Antibody Fv design against a Rhodobacterales cold-shock protein

A lone tryptophan sits on a strand of this Rhodobacterales cold-shock protein, beside a group of exposed phenylalanines. The binding site runs from this aromatic face across neighbouring loops to a short helix. All structures and binding effects described here are computed predictions, and none has been measured.

Target: MANGTVKWFNPGKGFGFIQPENGRKDVFLHISALERAGLSQIDDGQKVTFEIETGRDGRESAKDLELA

Starting Fv: VH: EVQLVESGGGLVQPGGSLRLSCAASGFTFSFYAMNWVRQAPGKGLEWVGEIENKLGGLTTHYAESVKGRFTISRDDSKNSLYLQMNSLKTEDTAVYYCARANPFEVTSSDDYYYGSPWGQGTTVTVSS VL: DIVMTQTPLSLSVTPGQPASISCKSSQSIVDKYGFTLLNWVLQKPGQSPQRLIYEVSKRASGVPDRFSGSGSGTDFTLKISRVEAEDVGVYYCMQLLEPYTFGQGTKLEIK

Predicted structure:
């Protein structure tokens, strides 16, 4: 489980980034993670908890997103 | 499973109007921007336009070839996308597809959506 | 509008042999976030189009690893390492900076 802050999310394009609190590189946030979490929107600066998953394309993305 | 089903195509004279519909199921329609793409007989694919989701302000974008004549709308309560086509020209003759708009693939192990789903298309023929 | 130019427009390949399709954009297709938004789309005979490759080189779900995409700047390539009968159809490159545009298509046939 990781903690971070939504750096930005573009709802029209369905993606954004989370900045982890520990100074790790930004984590990709896809709208499908919001959909699975039951969230219809997320604001820049929102604190979140999440897991990091490396997809089959090698991209590190957030999953199991929760508002903190 | 994700499904997109277009309807409303038909034969119309130049200058006429048609309204196409796209019924979506198998995903949370209101979360996604949606595209219209067309293919003239024997020709390649041509993007027609996009409508963003509500949080994106329902903003629409159009190819120059249809700007001012076509209007994209959506009804999230009905999981439906629409294309209102006015002042139709013979050049608008094509199969019209709706597609979910997203430049990135869902790659999480928990995401079971098929790739970039497109509907089966509906045929518009503009002929005198 | 950004023009996408594919070569060749038609390709006839013996099964098991490689194939290569070039796509050139008239200008950079890197978005303001640094992503190169170049997709490859396949339309098999009698079917709707389907996404094959996104973001230059990333395979869509269910796409075999004999398909690979590469490129940078304005020059992009789709390769099929060993063509199979099921690979017949028309391949389009597509850029996703609005307004979106497609290449002319490359028809792949088995000879």
């Amino acid at each position: 489980m990781a903690n971070g802050t939504v750096k930005w999310f573009n709802p029209g394009k369905g993606f954004g980034f989370i900045q982890p609190e520990n100074g790790r590189k930004d984590v990709f946030l896809h709208i499908s993670a919001l959909e699975r979490a039951g969230l219809s929107q997320i604001d820049d600066g929102q604190k979140v908890t999440f897991e990091i998953e490396t997809g089959r394309d090698g991209r590190e993305s957030a999953k199991d997103l929760e508002l903190a | 499973e994700v499904q997109l089903v277009e309807s409303g195509g038909g034969l119309v004279q130049p200058g006429g109007s048609l309204r196409l519909s796209c019924a979506a199921s198998g995903f949370t329609f209101s979360f996604y921007a949606m595209n219209w793409v067309r293919q003239a007989p024997g020709k390649g694919l041509e993007w027609v336009g996009e409508i963003e989701n509500k949080l994106g302000g329902l903003t629409t974008h159009y190819a120059e070839s249809v700007k001012g004549r076509f209007t994209i709308s959506r009804d999230d309560s009905k999981n439906s996308l629409y294309l209102q086509m006015n002042s139709l020209k013979t050049e608008d003759t094509a199969v019209y597809y709706c597609a979910r708009a997203n430049p990135f693939e869902v790659t999480s192990s928990d995401d079971y959506y098929y790739g970039s789903p497109w509907g089966q298309g509906t045929t518009v023929t503009v002929s005198s | 509008d950004i023009v996408m130019t594919q070569t060749p427009l038609s390709l006839s390949v013996t099964p098991g042999q490689p194939a290569s399709i070039s796509c050139k954009s008239s200008q950079s297709i890197v978005d303001k976030y640094g992503f190169t938004l170049l997709n490859w789309v396949l339309q098999k005979p009698g079917q709707s189009p389907q996404r094959l490759i996104y973001e230059v080189s990333k395979r869509a779900s269910g796409v075999p690893d004999r398909f690979s995409g590469s490129g940078s700047g304005t020059d992009f390539t789709l390769k099929i390492s060993r063509v199979e009968a099921e690979d017949v159809g028309v391949y389009y490159c597509m850029q996703l900076l609005e307004p979106y545009t497609f290449g002319q298509g490359t028809k792949l046939e088995i000879k």

Numbering is sequential along each chain. Binder residues are labelled heavy or light, and unlabelled residues belong to the target. At the start, light CDR1 lies over W8, F15 and F17, heavy CDR1 meets the helix at E35, and heavy CDR3 reaches from F28 to R36 and E53. Each trial is compared with the reference, the best design so far.

In trial 1, the predicted effect of heavy T28S + light D31Y on binding is favorable. Light D31 has no stable contact, whereas the tyrosine rests against W8, K13 and F15 and hydrogen-bonds to N10. Heavy S28 holds E35 just as the threonine does. The tyrosine is therefore the likelier cause, offering a ring to an aromatic surface with a polar rim. Both mutations enter the reference.

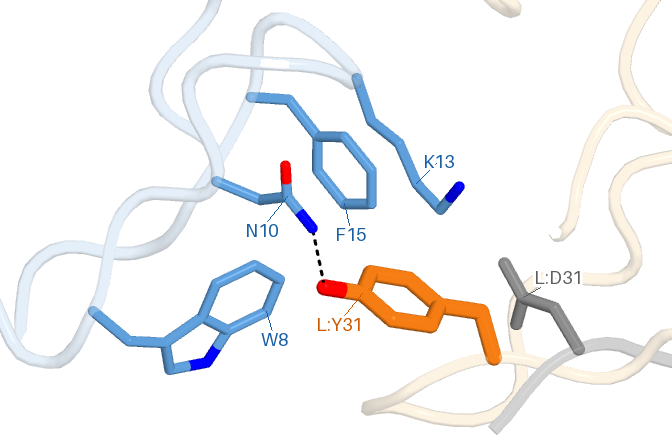
Light D31Y, with the old side chain gray, the new one orange and target W8, N10, K13 and F15 blue. These views use one predicted model apiece and draw its polar contacts as dashes; the text follows the consensus of the predictions, so the two can differ.

In trial 2, heavy F31N + heavy Y32T + heavy Y113E reduces modelled affinity. Heavy F31 covers L34, E35 and G38 through S40, while asparagine only grazes L39 and S40. Both tyrosines give up hydrogen bonds to E35. Stripping all these rings probably leaves the helix poorly covered, and the reference stands.

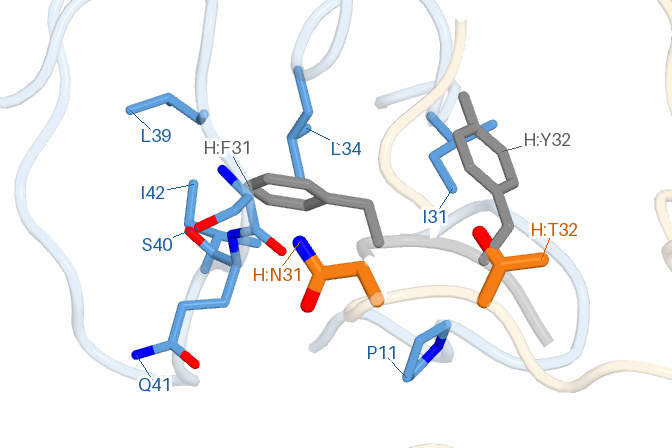
Heavy F31N + heavy Y32T near target I31, L34, L39 and S40, with the old binder overlaid on the new pose.

With heavy E52Y + heavy A101L + light G34E in trial 3, affinity is predicted to increase. Heavy Y52 lies against G12, as the glutamate does, and may suit that bare stretch of backbone better than a charge. The other two positions have no stable contact before or after. Elsewhere, light E98 gains a salt bridge to K13 and heavy T107 a hydrogen bond to the R56 backbone, while heavy Y113 releases E35. The credit cannot be divided, and all three mutations carry forward.

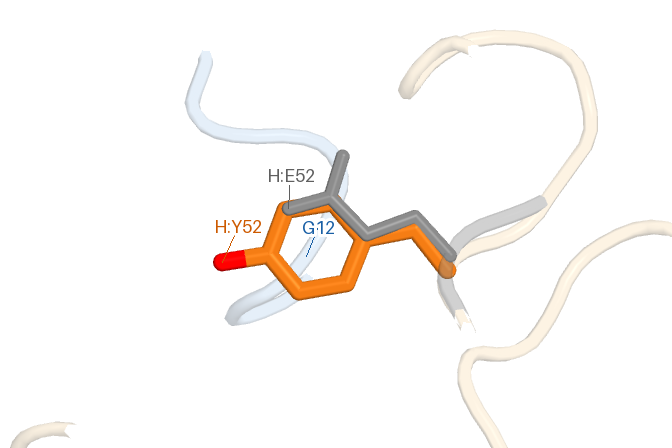
Heavy E52Y beside target G12.

In trial 4, heavy S28E + heavy L55V + light K32S is expected to lower affinity. Heavy E28 loses the side-chain hydrogen bond to E35 and sets one acid beside another. Heavy V55 keeps P11 and Q41 but falls short of F9 and I42, and light S32 largely loses the lysine's contact with W8. Any of these could contribute, and none is kept.

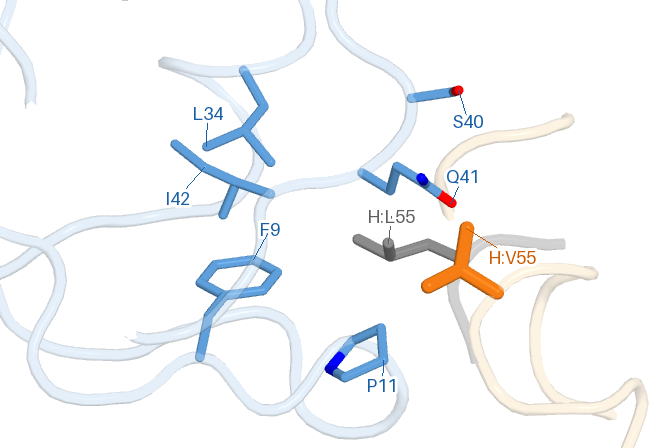
Heavy L55V among target F9, P11, Q41 and I42.

The computed effect of heavy S116N + light F35I in trial 5 is neutral. Heavy position 116 stays off the target, and light I35 meets F15 and F17 as the phenylalanine does, suggesting that an aliphatic group suffices. Light E34 gains a salt bridge to K7, while the heavy chain loses hydrogen bonds to E35 and R56. The reference is unchanged.

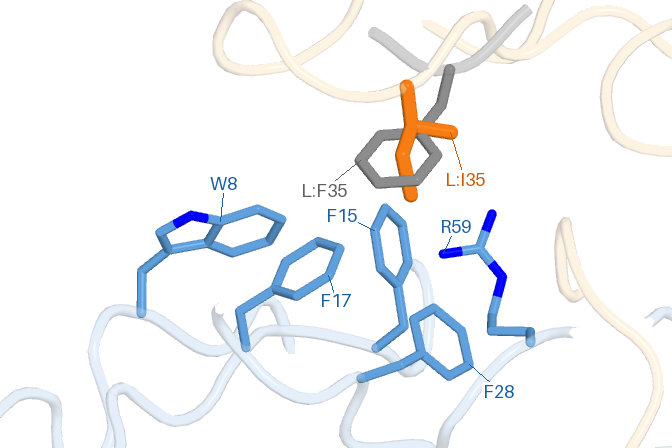
Light F35I facing target W8, F15, F17 and F28.

In trial 6, heavy N102D + light L37D reduces predicted affinity. Heavy N102 brushes K13, G14 and I31, and light L37 leans on K13, but neither aspartate finds a lasting partner. The likely cost is placing charges near the interface with no salt bridge in return. Both are dropped.

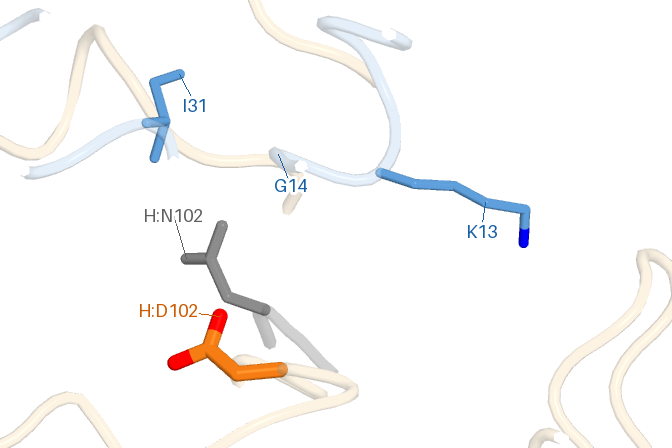
Heavy N102D near target K13, G14 and I31.

With heavy G56Y + heavy S109Y + light Y31E in trial 7, affinity is predicted to decrease. Heavy Y56 adds contact with P11 and Q41 and a hydrogen bond to the I42 backbone, and heavy Y109 keeps its main-chain bond to E53. Light E31, however, abandons W8, N10 and K13 and scarcely reaches F15. That loss appears to outweigh the additions, so the reference stays.

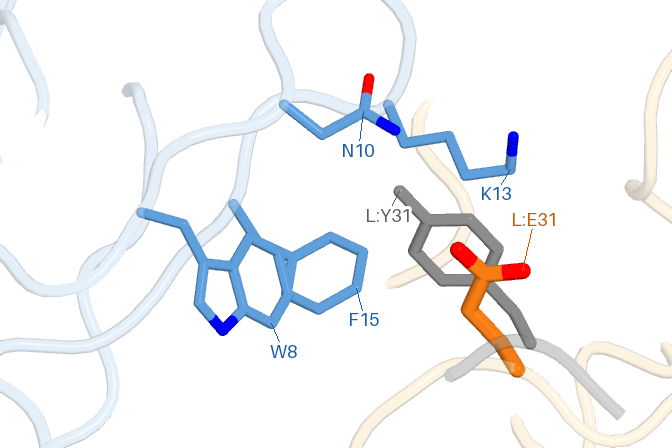
Light Y31E beside target W8, N10, K13 and F15.

In trial 8, heavy S28H + heavy L55Q is expected to leave affinity intact. The histidine preserves the serine's contacts with E35. The glutamine loses F9 but keeps P11 and Q41, and replaces the leucine's packing against I42 with a hydrogen bond to its backbone. This looks like an even exchange, and it is not adopted.

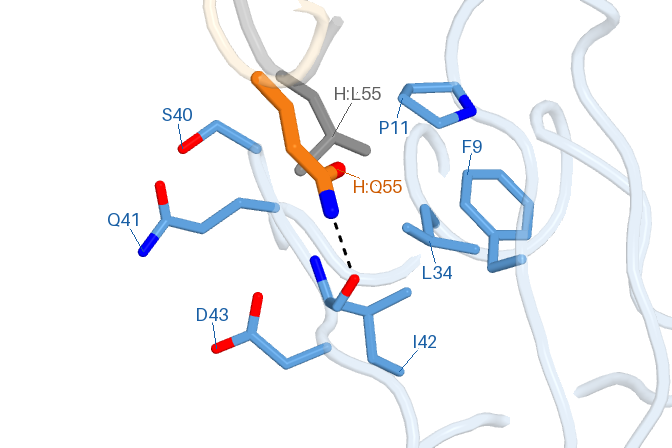
Heavy L55Q among target F9, P11, Q41 and I42.

The modelled effect of heavy S109L + light S61R in trial 9 is neutral. Heavy position 109 bonds to E53 through its main chain, which serine, tyrosine and leucine all supply. Light S61 only skims R56, and arginine brings a like charge close to it without evident net cost. The reference remains.

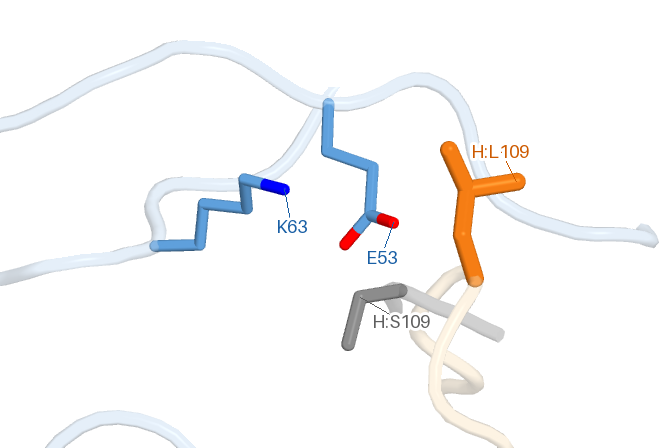
Heavy S109L near target E53 and K63.

In trial 10, heavy L55K + heavy T107S + light Y31D reduces computed affinity. Of the leucine's partners, heavy K55 retains only P11. Heavy S107 loosens its contact with G55 and R56 and loses the hydrogen bond there, while light D31 disengages from the aromatic face. Every mutation sheds contacts, so the cause is unresolved, and all are discarded.

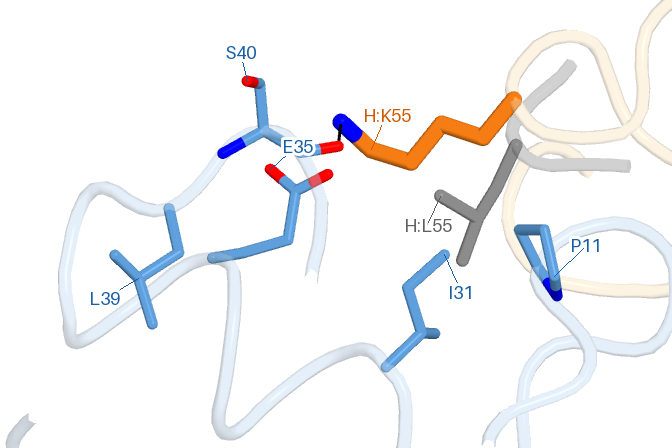
Heavy L55K near target P11, I31 and S40, with the old binder overlaid on the new pose.

With heavy S28T + heavy F31L + light F35I in trial 11, affinity is predicted to increase. The mutated residues' own contacts do not explain it: heavy T28 hardly reaches E35, heavy L31 keeps only I31 and E35, and light I35 keeps F15 but not F17. Heavy Y32 also leaves I31 and E35. However, light E34 now pairs with K7 and lies against W8, and heavy N53 bonds to the P11 backbone, so the Fv may be seated better overall. This becomes the reference.

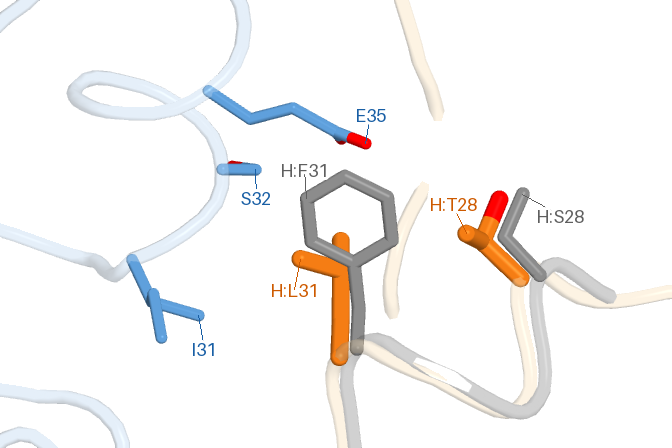
Heavy F31L + heavy S28T beside target I31, S32 and E35, with the old binder overlaid on the new pose.

In trial 12, heavy S30D + heavy L31F + light K32R is expected to lower affinity. Little changes locally: heavy position 30 stays clear of the target, heavy F31 touches the same residues as the leucine, and light R32 still lies on W8. The cost may be indirect, since heavy T28 and heavy Y32 regain helix contacts while heavy D111 loses its salt bridge to R36. The mutations are set aside.

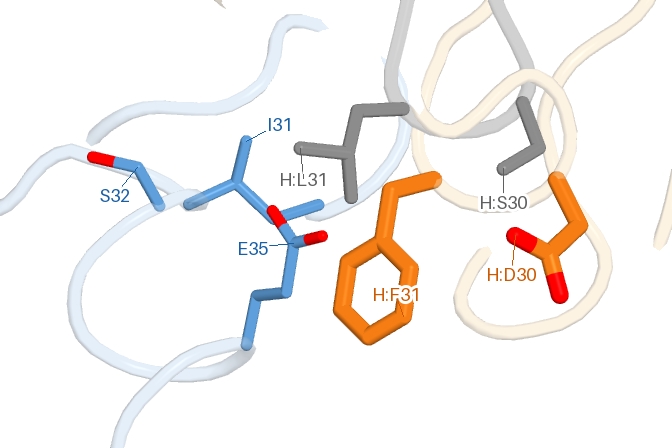
Heavy L31F + heavy S30D beside target I31, S32 and E35.

The predicted effect of heavy Y52E + light Y31D in trial 13 is strongly detrimental. Both restore starting residues. Heavy E52 still meets G12, but light D31 loses W8, N10 and K13 and only grazes F15. Light K32 and light E34 also leave W8, and the salt bridge to K7 breaks, suggesting that light Y31 helps position its whole loop. The reference keeps both tyrosines.

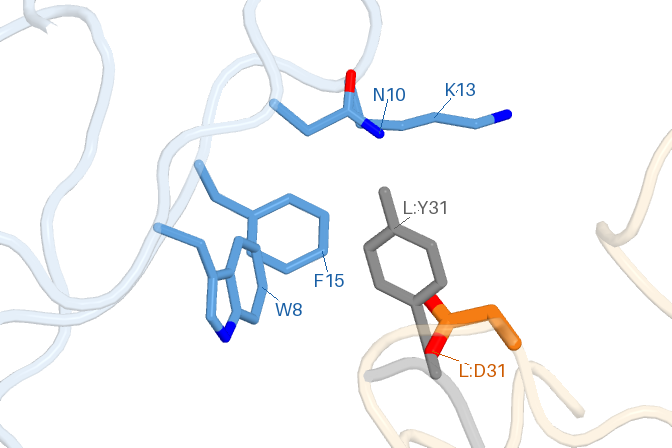
Light Y31D beside target W8, N10, K13 and F15.

In trial 14, light S61R + light E98T reduces modelled affinity. The arginine again approaches R56, and the threonine replaces the salt bridge to K13 with a hydrogen bond. Because light S61R is tolerated in trial 9, the lost charge pair is the likelier cause, although the background differs. Neither is retained.

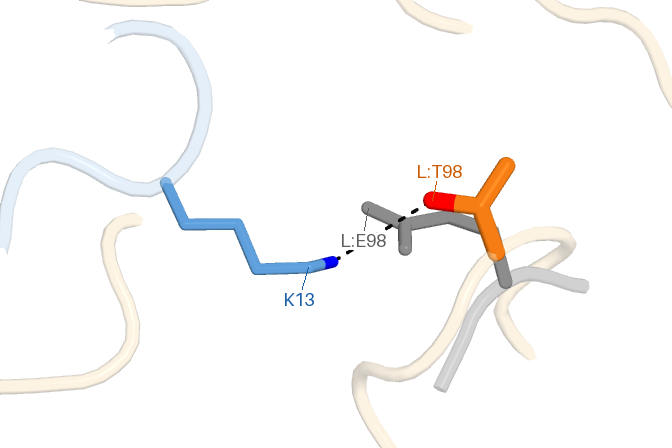
Light E98T beside target K13.

With light Y31D + light K32L + light E34W in trial 15, affinity is predicted to fall sharply. All three positions lose W8, the bonds to N10 and K7 disappear, and the pose shifts. Neither the leucine nor the new tryptophan makes a stable contact, so nearby hydrophobic bulk does not seem to replace a well-placed tyrosine. The reference holds.

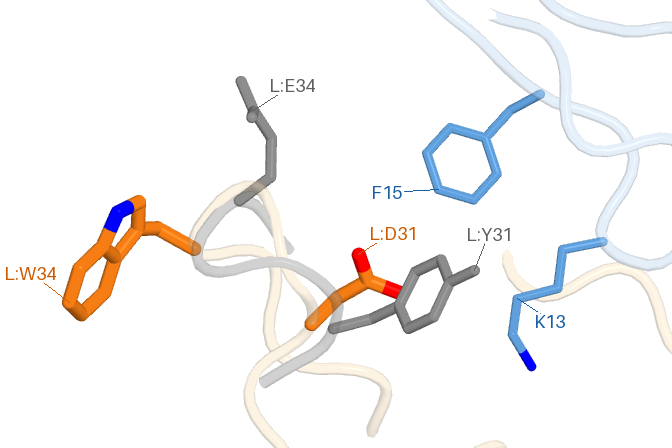
Light E34W + light Y31D near target K13 and F15, with the old binder overlaid on the new pose.

The best design is that of trial 11, carrying heavy F31L + heavy E52Y + heavy A101L + light D31Y + light G34E + light F35I, with heavy position 28 back at threonine. It is predicted to bind far better than the start, with moderate confidence in the modelled interface.

Final Fv: VH: EVQLVESGGGLVQPGGSLRLSCAASGFTFSLYAMNWVRQAPGKGLEWVGEIYNKLGGLTTHYAESVKGRFTISRDDSKNSLYLQMNSLKTEDTAVYYCARLNPFEVTSSDDYYYGSPWGQGTTVTVSS VL: DIVMTQTPLSLSVTPGQPASISCKSSQSIVYKYEITLLNWVLQKPGQSPQRLIYEVSKRASGVPDRFSGSGSGTDFTLKISRVEAEDVGVYYCMQLLEPYTFGQGTKLEIK

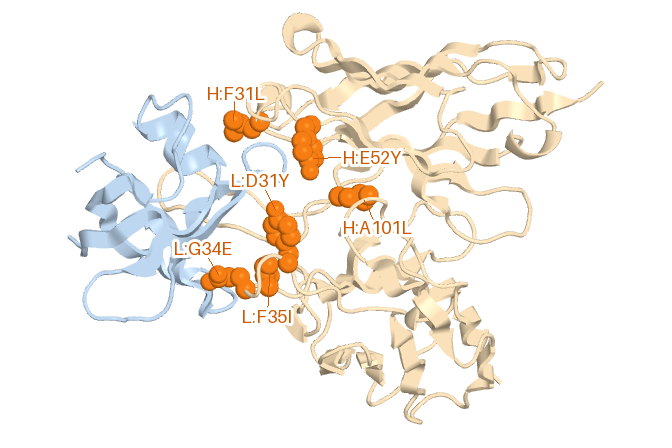
The final complex, with the target pale blue, the binder pale orange and side chains that differ from the start as orange spheres.

The predictions most consistently favor tyrosine at light position 31, covering W8, K13 and F15 and bonding to N10. Every trial that puts an acid there fares worse, although none changes it alone. Around it, they favor light K32 against W8, light E34 paired with K7, and a hydrophobic side chain at light position 35. Heavy F104 and heavy V106 cover F15, F28 and H30 between them, but are untested. At the edges, acids face the target's bases: light E98 to K13, heavy D111 to R36 and light E55 to R59.

On the heavy chain, the favored combination has leucine at 31 against the helix, tyrosine at 52 over G12, and leucine at 55 beside P11 and Q41, where glutamine also seems acceptable. Heavy positions 28 and 109 appear to allow some variety. The predictions argue against unpaired acids near K13, replacing the helix-facing rings together with polar residues, and, more tentatively, valine or lysine at heavy position 55.